# Designing a nanobody against a GreA/GreB family factor

The target is a transcription elongation factor of the GreA/GreB family from Prosthecobacter, possibly a single domain of it. Its binding site spans strands, short helices and loops, mixing hydrophobic side chains with acidic residues and glutamines.

Target sequence: MSKIHYYDRIRLRPLHTTESSEEDDLCIQIVYPQEADAVAGRISSEAPVGQAALHRKEGETITFNAQGQRMRMRIISIEKHGVTA

Starting nanobody: QVQLQESGGGLVQAGGSLRLSCAASERPIIYYPIGWFRQGPGKEREFAAAIFWLVDKIYYADSVKGRFTISRDNDKNTVYLQMNSLKPDDTAVYYCAADRRFGIGTSNLLEQFDYWGQGTQVTVSS

A model of the two together, with the target as the first chain:
């Protein structure tokens, strides 16, 4: 399985309850910090979720702290972007 | 699905303050961008403030920066908008919204936020 790289779009599933479902999924794109635009879903590799997700694979669980809360999410899918050069 | 309910609107004199609340149910808000939008008389709905939990970012529209403060209470699953130094131009229906999916290459903020409360009226008299 390929690893998450810059410009990949990833689907994340929150794991804080047993009631998590695909309707709760978040979709983000990991980018370099200077390209970040959180409103557009372009998330800096230096942001907590970006650091946790970069280089991970589908099916892995990531854990990170943001805003004083421990968050756990599973990587559901990776849509490869910028696969050329 | 997250469900959102706003409260705290009302009539206030210019220079006054109000605190709006956006209570969420069904899902923890810490996973979603949460935003405040407003629609003044005869105007289109516009962005006011948003908190993006996963990236530790808070955004304000230029028109409210320095006067409005977004905050939250995760134990109550609630986001707040503290509005100080209110002006008549702040008169609007204020909406709380959640973005279950970050934008996917769109620049249209209203299309990104797909879960909306019913709104709470804020009226600022001169």
């Amino acid at each position: 399985m390929s690893k998450i790289h810059y410009y990949d779009r990833i689907r994340l599933r929150p794991l804080h309850t047993t009631e998590s479902s695909e309707e709760d999924d978040l979709c983000i794109q990991i980018v370099y910090p200077q390209e970040a635009d959180a409103v557009a879903g372009r998330i800096s590799s230096e942001a907590p979720v970006g650091q946790a997700a970069l280089h991970r694979k589908e099916g892995e669980t990531i854990t990170f702290n943001a805003q004083g809360q421990r968050m756990r999410m599973r990587i559901i899918s990776i849509e490869k972007h910028g696969v050329t050069a | 699905q997250v469900q959102l309910q706003e409260s705290g609107g009302g009539l206030v004199q210019a220079g006054g303050s109000l605190r709006l609340s956006c209570a969420a149910s069904e899902r923890p808000i810490i996973y979603y961008p949460i935003g405040w939008f407003r629609q003044g008389p005869g105007k289109e709905r516009e962005f006011a403030a948003a908190i993006f939990w996963l990236v530790d970012k808070i955004y304000y529209a230029d028109s409210v920066k320095g006067r409005f403060t977004i905050s939250r209470d995760n134990d109550k699953n609630t986001v707040y908008l503290q509005m100080n130094s209110l002006k008549p131009d702040d008169t609007a229906v204020y909406y709380c919204a959640a973005d279950r999916r970050f934008g996917i290459g769109t620049s249209n903020l209203l299309e990104q936020f797909d879960y909306w409360g019913q709104g709470t009226q804020v009226t600022v008299s001169s």

Residues are numbered sequentially along each chain, not by an antibody scheme. All complexes here are computed models, and all outcomes are predictions drawn from them rather than measurements. Each round is compared with the baseline, the best design up to that point.

## Round 1

What do Y31K in CDR1 and K57S in CDR2 do?

Prediction: The effect is negative, and the baseline stays. Binder Tyr31 lies against the target's Pro14, His16, Met71 and Met73, while binder Lys57 only grazes target Gln67. The variant cannot be placed reliably, so its contacts are unknown. Putting a charge on that largely nonpolar patch is a plausible cause.

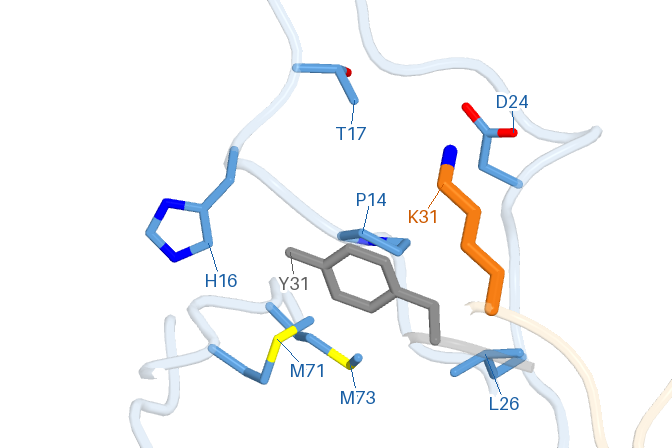
Y31K, with the old side chain gray, the new one orange, and target residues including Pro14, His16, Met71 and Met73 blue. Throughout, dashed lines are the polar contacts of just the one model drawn; the discussion ignores those that don't recur across predictions.

## Round 2

How does the design respond to R27L and D56Q?

Prediction: The effect is neutral, and neither is kept. Binder position 27 loses its salt bridge to target Asp24. Binder Gln56 rests against target Ala66 and Gln67 without the aspartate's hydrogen bonds. The binder's Arg100 picks up a salt bridge to Asp24, which may compensate.

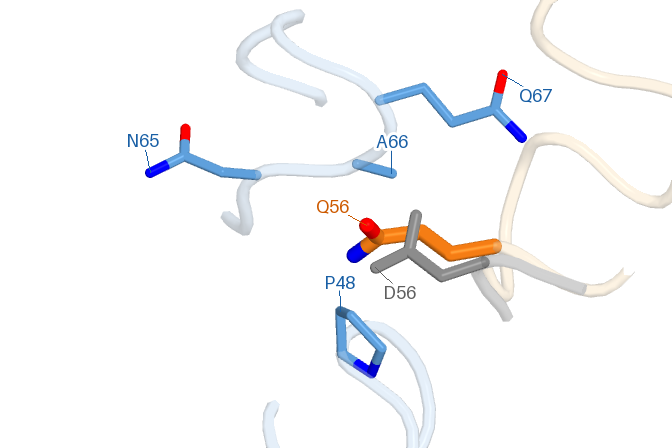
D56Q beside target Pro48, Asn65, Ala66 and Gln67.

## Round 3

What follows from combining I30S, R100V and Q112T?

Prediction: Little changes, and the baseline stands. The smaller side chains loosen the binder's contact with target Gln69 and Met71 and give up hydrogen bonds to the backbone of target Glu23 and Val39. The contacts do not explain why these losses are tolerated.

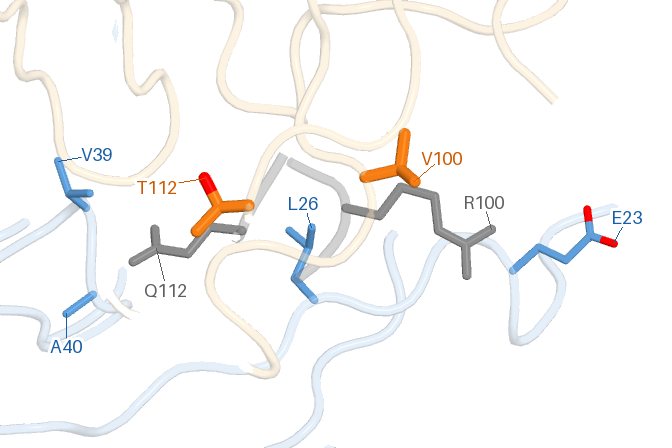
R100V and Q112T with target Glu23, Leu26, Val39 and Ala40.

## Round 4

What about I34V in CDR1 with L109W in CDR3?

Prediction: The effect is strongly positive, and both enter the baseline. Binder position 34 has no lasting contact with the target in either form. Position 109 meets target Val39 before and after, and tryptophan's broad ring may cover that nonpolar side chain more fully. Binder Arg100 also gains a salt bridge to target Asp24. Neither substitution is tested alone, so the credit cannot be assigned.

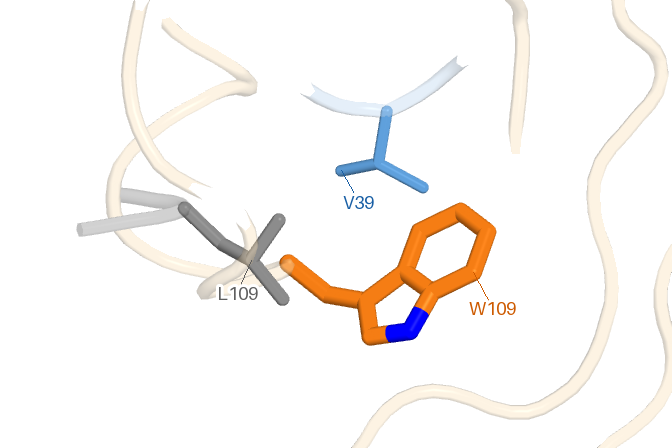
L109W next to target Val39.

## Round 5

Does adding a hydroxyl through F52Y matter?

Prediction: It has a negative effect, so the binder keeps Phe52. Either ring sits against target Ala38 and Val39, but the variant loses contacts from binder Asp56 to target Pro48 and from binder Gln112 to Val39. A polar hydroxyl may fit poorly here and shift the surrounding interface.

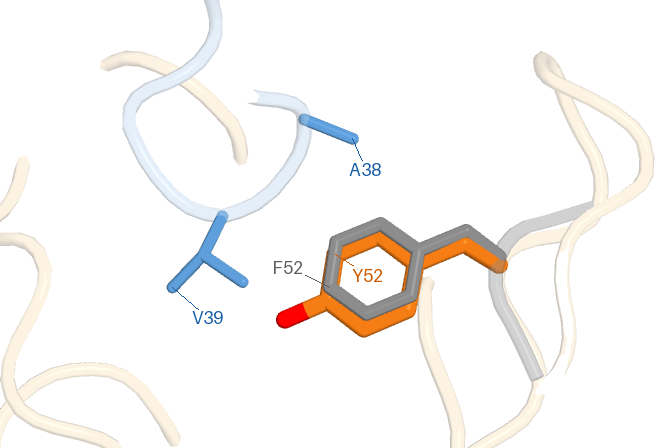
F52Y beside target Ala38 and Val39.

## Round 6

What happens with Y32V in CDR1?

Prediction: The result is negative, and binder Tyr32 stays. Its ring leans on target Leu26, which the shorter valine scarcely reaches. New CDR2 contacts with target Met71 and Ala38 apparently do not make up for the lost cover.

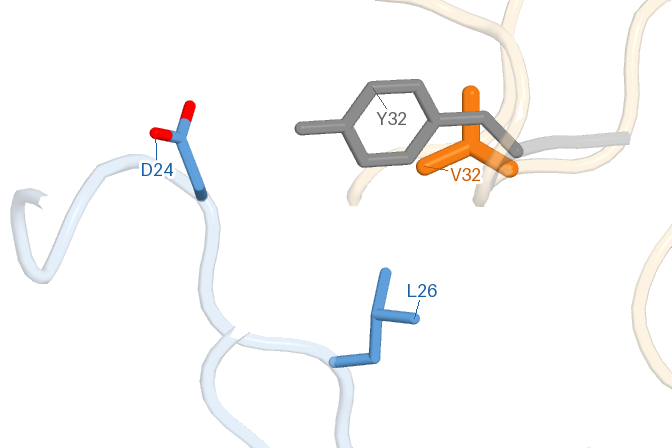
Y32V with target Asp24 and Leu26.

## Round 7

How does R27N fare?

Prediction: Its effect is negative, and it is dropped. In this baseline, binder Arg27 forms salt bridges with target Glu23 and Asp24 and a hydrogen bond to the backbone of Glu19. Asparagine, short and uncharged, only brushes target His16. Lost charge pairing is a likely cost, although round 2 shows that another background can tolerate losing this arginine.

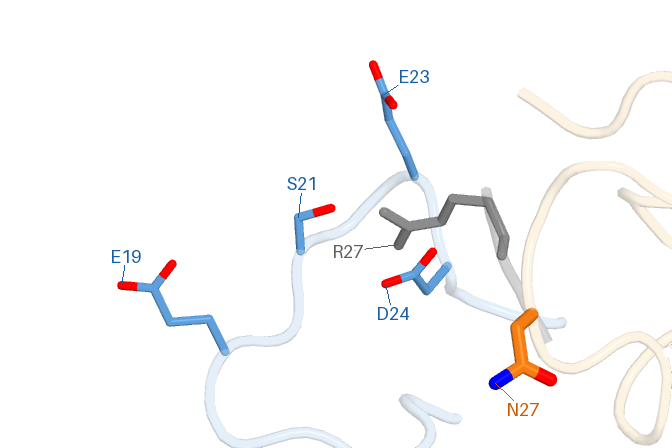
R27N near target Glu19, Ser21, Glu23 and Asp24.

## Round 8

What does S107D do in CDR3?

Prediction: The effect is negative, leaving the baseline unchanged. Binder Ser107 hydrogen-bonds to target Asp37, whereas aspartate makes no persistent contact. The substitution removes a hydrogen-bond donor and probably sets two negative charges against each other.

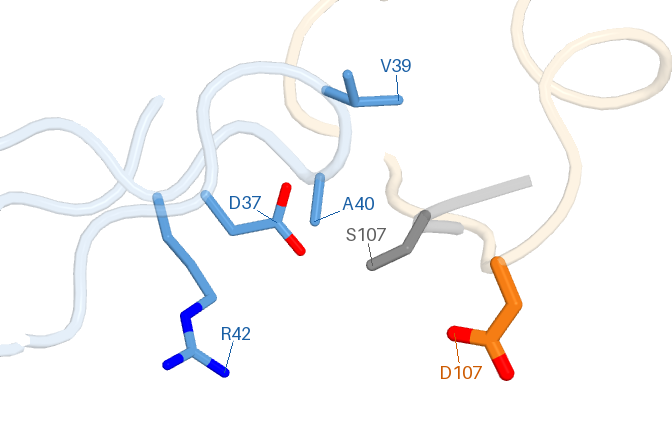
S107D with target Asp37, Val39, Ala40 and Arg42.

## Round 9

What comes of W53P in CDR2?

Prediction: The effect is positive, and proline is carried forward. Binder Trp53 rests on target Gln67, while proline only skims Ala66, Gln67 and Met71. Nearby, binder Asp56 gains contact with target Ala66. Proline may hold the loop in a suitable shape or relieve crowding, since its own contacts do not explain the gain.

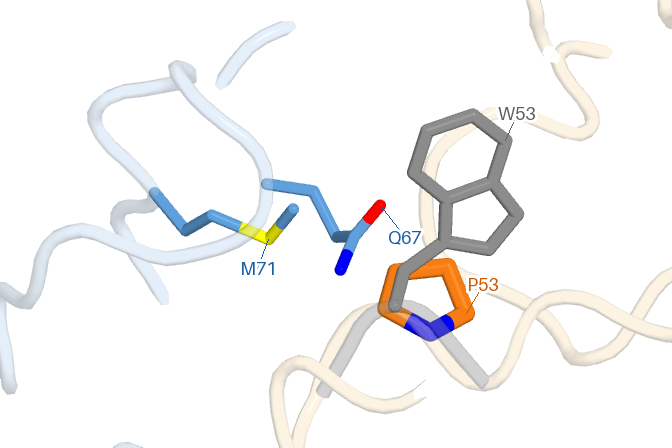
W53P beside target Gln67 and Met71.

## Round 10

How do I30S and G103R work together?

Prediction: Their effect is positive, and both join the baseline. Binder Ser30 trades isoleucine's faint contact with target Met71 for a hydrogen bond to Gln69. Binder Arg103 only grazes target Cys27, Ala40 and Gly41. The binder's Tyr31 and Gln112 gain hydrogen bonds to the target backbone, while its Arg100 loses one. The new bonds may explain the gain, but neither substitution is isolated.

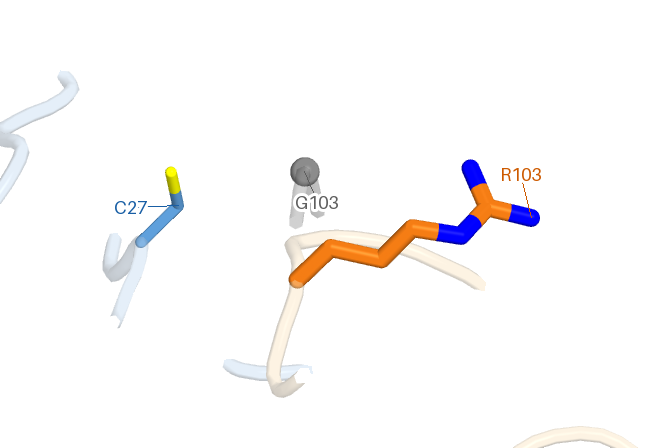
G103R near target Cys27.

## Round 11

What if Y31I is paired with W109Y?

Prediction: The effect is strongly negative, and both are discarded. Binder Ile31 still meets target Pro14, His16 and Met71, but loses Gln69, Met73 and the hydrogen bond to target Arg72's backbone. Binder Ser30 also loses its bond to Gln69, while binder Tyr109 still touches target Val39. The contacts point to position 31, though the smaller ring at 109 may contribute.

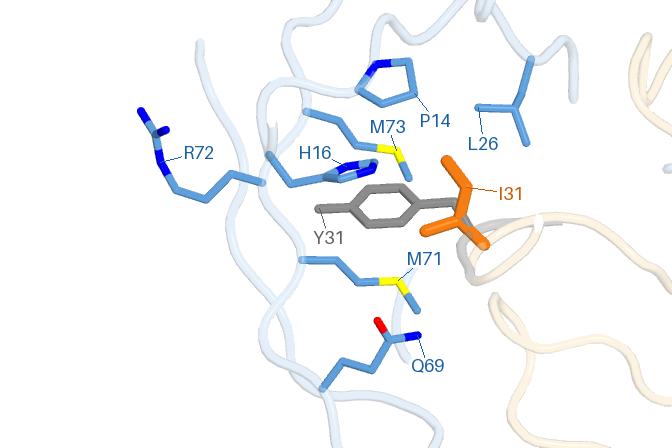
Y31I among target Pro14, His16, Gln69, Met71, Arg72 and Met73.

## Round 12

Does T106N in CDR3 make a difference?

Prediction: The effect is neutral, and it is not adopted. Threonine and asparagine both make only glancing contact with target Val39 and Ala40, suggesting that either small polar residue serves here.

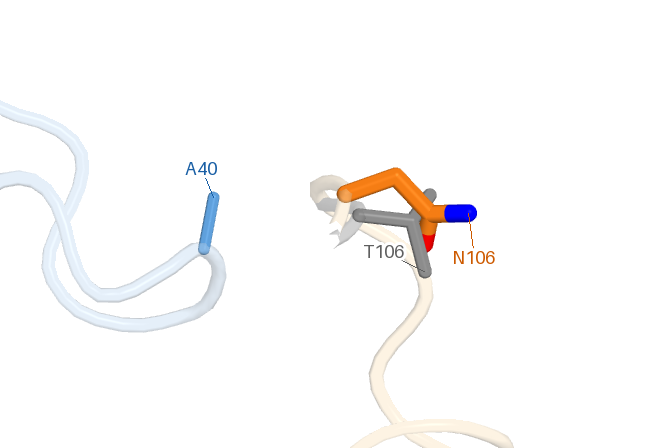
T106N beside target Ala40.

## Round 13

What do D99L, R100V and T106N do as a set?

Prediction: The outcome is positive, and all three are kept. Binder Val100 gives up arginine's salt bridge to target Asp24, and each new side chain touches the target only lightly. Elsewhere, binder Arg27 bonds to target Glu23's backbone, binder Arg72 bonds to target Gln69, and binder Phe102 reaches target Val39. Since T106N alone is neutral, replacing the charged pair probably matters, perhaps by letting CDR3 settle differently.

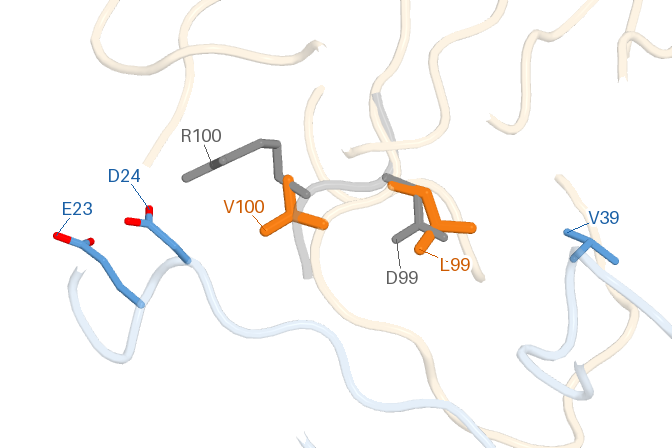
R100V and D99L with target Glu23, Asp24 and Val39.

## Round 14

How do L54V, N106D and S107G compare with the baseline?

Prediction: Their effect is negative, and none is retained. Binder Val54 keeps the backbone hydrogen bond with target Val49 but exchanges contact with target Met73 for Leu26. Binder Gly107 lacks the hydroxyl that bonds to target Asp37, and binder Asp106 only brushes target Ala40. Shorter hydrophobic reach, the lost bond or the added charge could each be responsible.

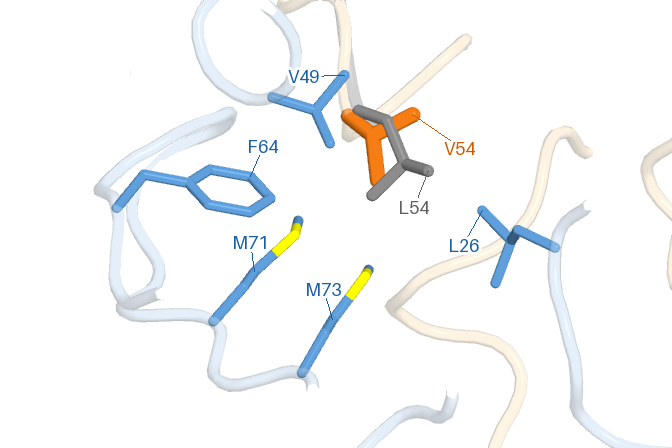
L54V among target Leu26, Val49, Phe64, Met71 and Met73.

## Round 15

What is the effect of Y31F, V55I and K57R?

Prediction: It is about nil, so the baseline holds. Binder Phe31 keeps the ring's contacts but loses the hydrogen bond to target Arg72's backbone, suggesting that the ring matters more than the hydroxyl. Binder Ile55 meets target Ile43 and Ala47 as valine does, and position 57 remains at the fringe of target Gln67.

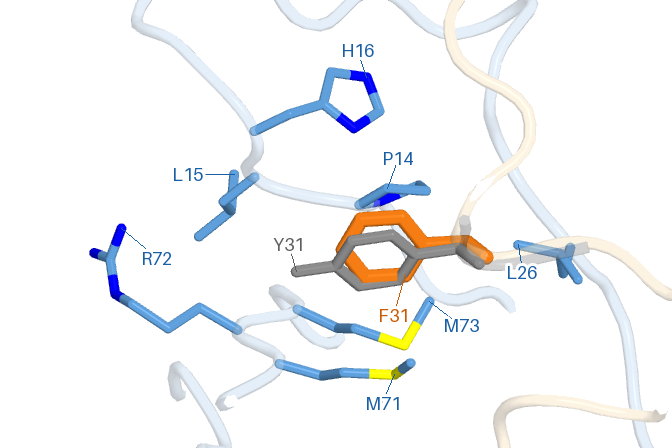
Y31F with target Pro14, His16, Met71, Arg72 and Met73.

## Round 16

Where do Y32G, F102G and R103K lead?

Prediction: The effect is strongly negative, and the set is dropped. Binder Phe102 covers target Leu26, Ile28, Val39 and Gly41, while binder Tyr32 touches Leu26 and bonds to target Asp24's backbone. The glycines leave only faint contacts, and binder Lys103 makes no stable one. Stripping both rings from this hydrophobic surface is the likely cause, and glycine may also loosen the loops.

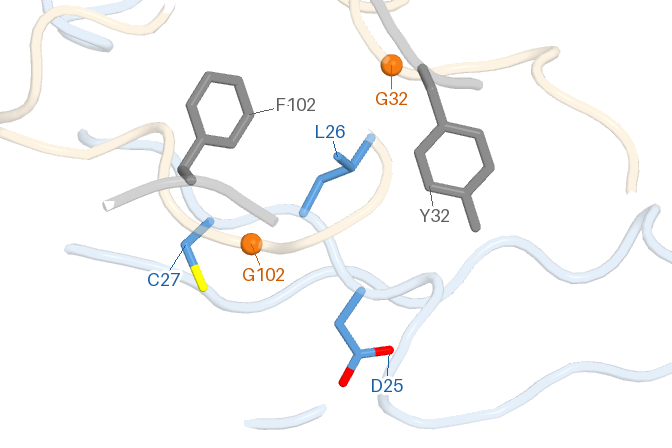
F102G and Y32G near target Asp25, Leu26 and Cys27, with the old binder overlaid on the new pose.

## Round 17

What happens when R27F, Y31F and F52Y come together?

Prediction: A large negative effect results, and the baseline stays. Binder Phe27 loses arginine's links to target Glu23 and Asp24, and binder Phe31 loses target Met71 and the bond to target Arg72. Binder Tyr52 still meets target Ala38 and Val39. Rounds 5 and 7 cast suspicion on positions 52 and 27, but their shares cannot be separated.

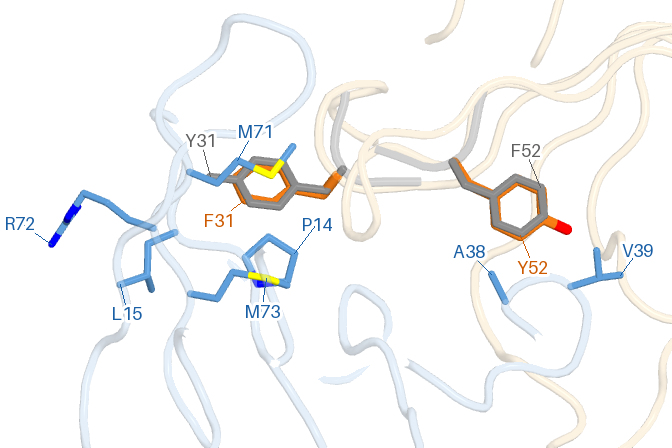
Y31F and F52Y with target Pro14, Ala38, Val39, Met71, Arg72 and Met73.

## Round 18

How does the pair P28L and S107K fare?

Prediction: Its effect is strongly negative, and neither is kept. Binder Lys107 forms a salt bridge with target Asp37 in place of serine's hydrogen bond. However, binder Leu28 loses proline's contact with target His16, and the binder's hydrogen bonds to target Glu23 and from its Arg72 to target Gln69 disappear. Proline may help shape CDR1, or lysine may be too bulky despite its complementary charge.

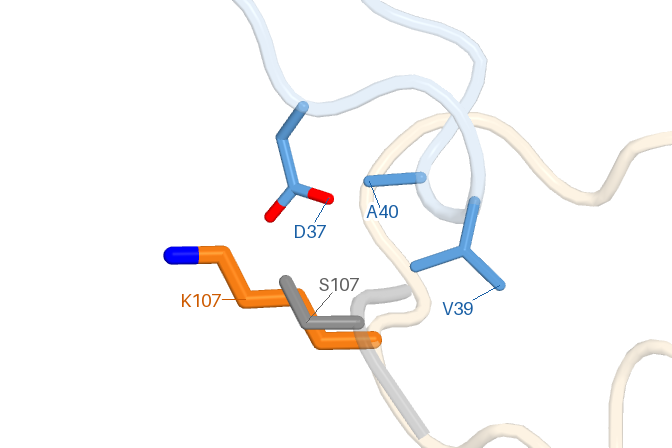
S107K beside target Asp37, Val39 and Ala40.

## Round 19

What do L99Y and Q112E do in CDR3?

Prediction: The effect is negative, and both are set aside. Binder Tyr99 gains closer contact with target Val39 and a hydrogen bond to its backbone. Binder Glu112, lacking glutamine's amide donor, loses its own bond there, and binder Phe102 loses touch with Val39. The tyrosine may displace useful contacts, or the new charge may be poorly accommodated.

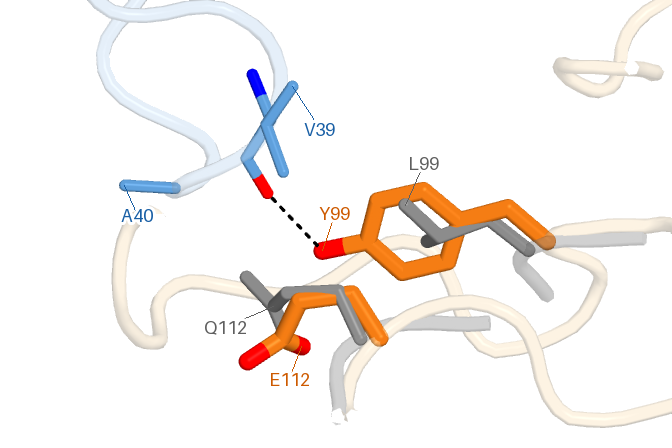
Q112E and L99Y near target Val39 and Ala40.

## Which design comes out best?

The design from round 13 is the best overall, and its predicted binding is far better than that of the starting nanobody. It carries I30S, I34V, W53P, D99L, R100V, G103R, T106N and L109W, and its interface is modelled with confidence.

Final nanobody: QVQLQESGGGLVQAGGSLRLSCAASERPISYYPVGWFRQGPGKEREFAAAIFPLVDKIYYADSVKGRFTISRDNDKNTVYLQMNSLKPDDTAVYYCAALVRFRIGNSNWLEQFDYWGQGTQVTVSS

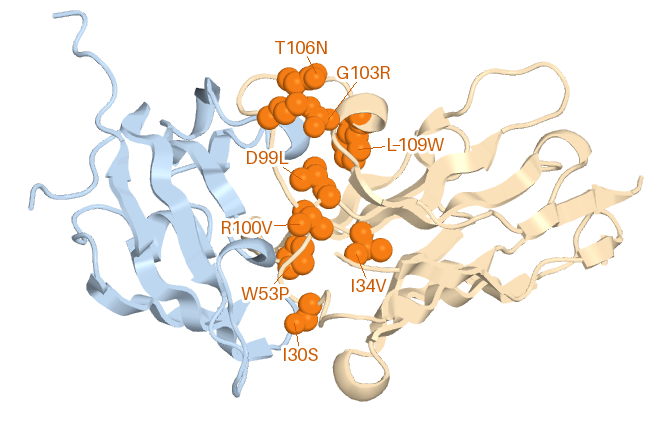
The whole final complex, with the target pale blue, the binder pale orange, and side chains that differ from the start as orange spheres.

## What does this target want from a binder?

The predictions favor aromatic cover of the target's nonpolar surface. The binder's Tyr31 lies over target Pro14, His16, Met71 and Met73, its Tyr32 and Phe102 cover target Leu26, and its Phe52 and Trp109 meet target Val39. In CDR2, aliphatic Leu54 and Val55 reach target Val49, Phe64 and Ile43, and proline is preferred to tryptophan at position 53.

Around these contacts, the models favor matched polar partners: binder Arg27 for target Glu23 and Asp24, binder Ser107 for target Asp37, and binder Gln112 for the backbone of target Val39. The binder's Asp56 bonds to target Gln67, while its Ser30 and framework Arg72 and Asn74 bond to target Gln69.

Single substitutions argue against tyrosine at binder position 52, valine at 32, asparagine at 27 and aspartate at 107. Combined substitutions warn, less directly, against removing the rings at 31 and 102 or the proline at 28. A new salt bridge or hydrogen bond does not ensure better predicted binding when other contacts are lost along with it.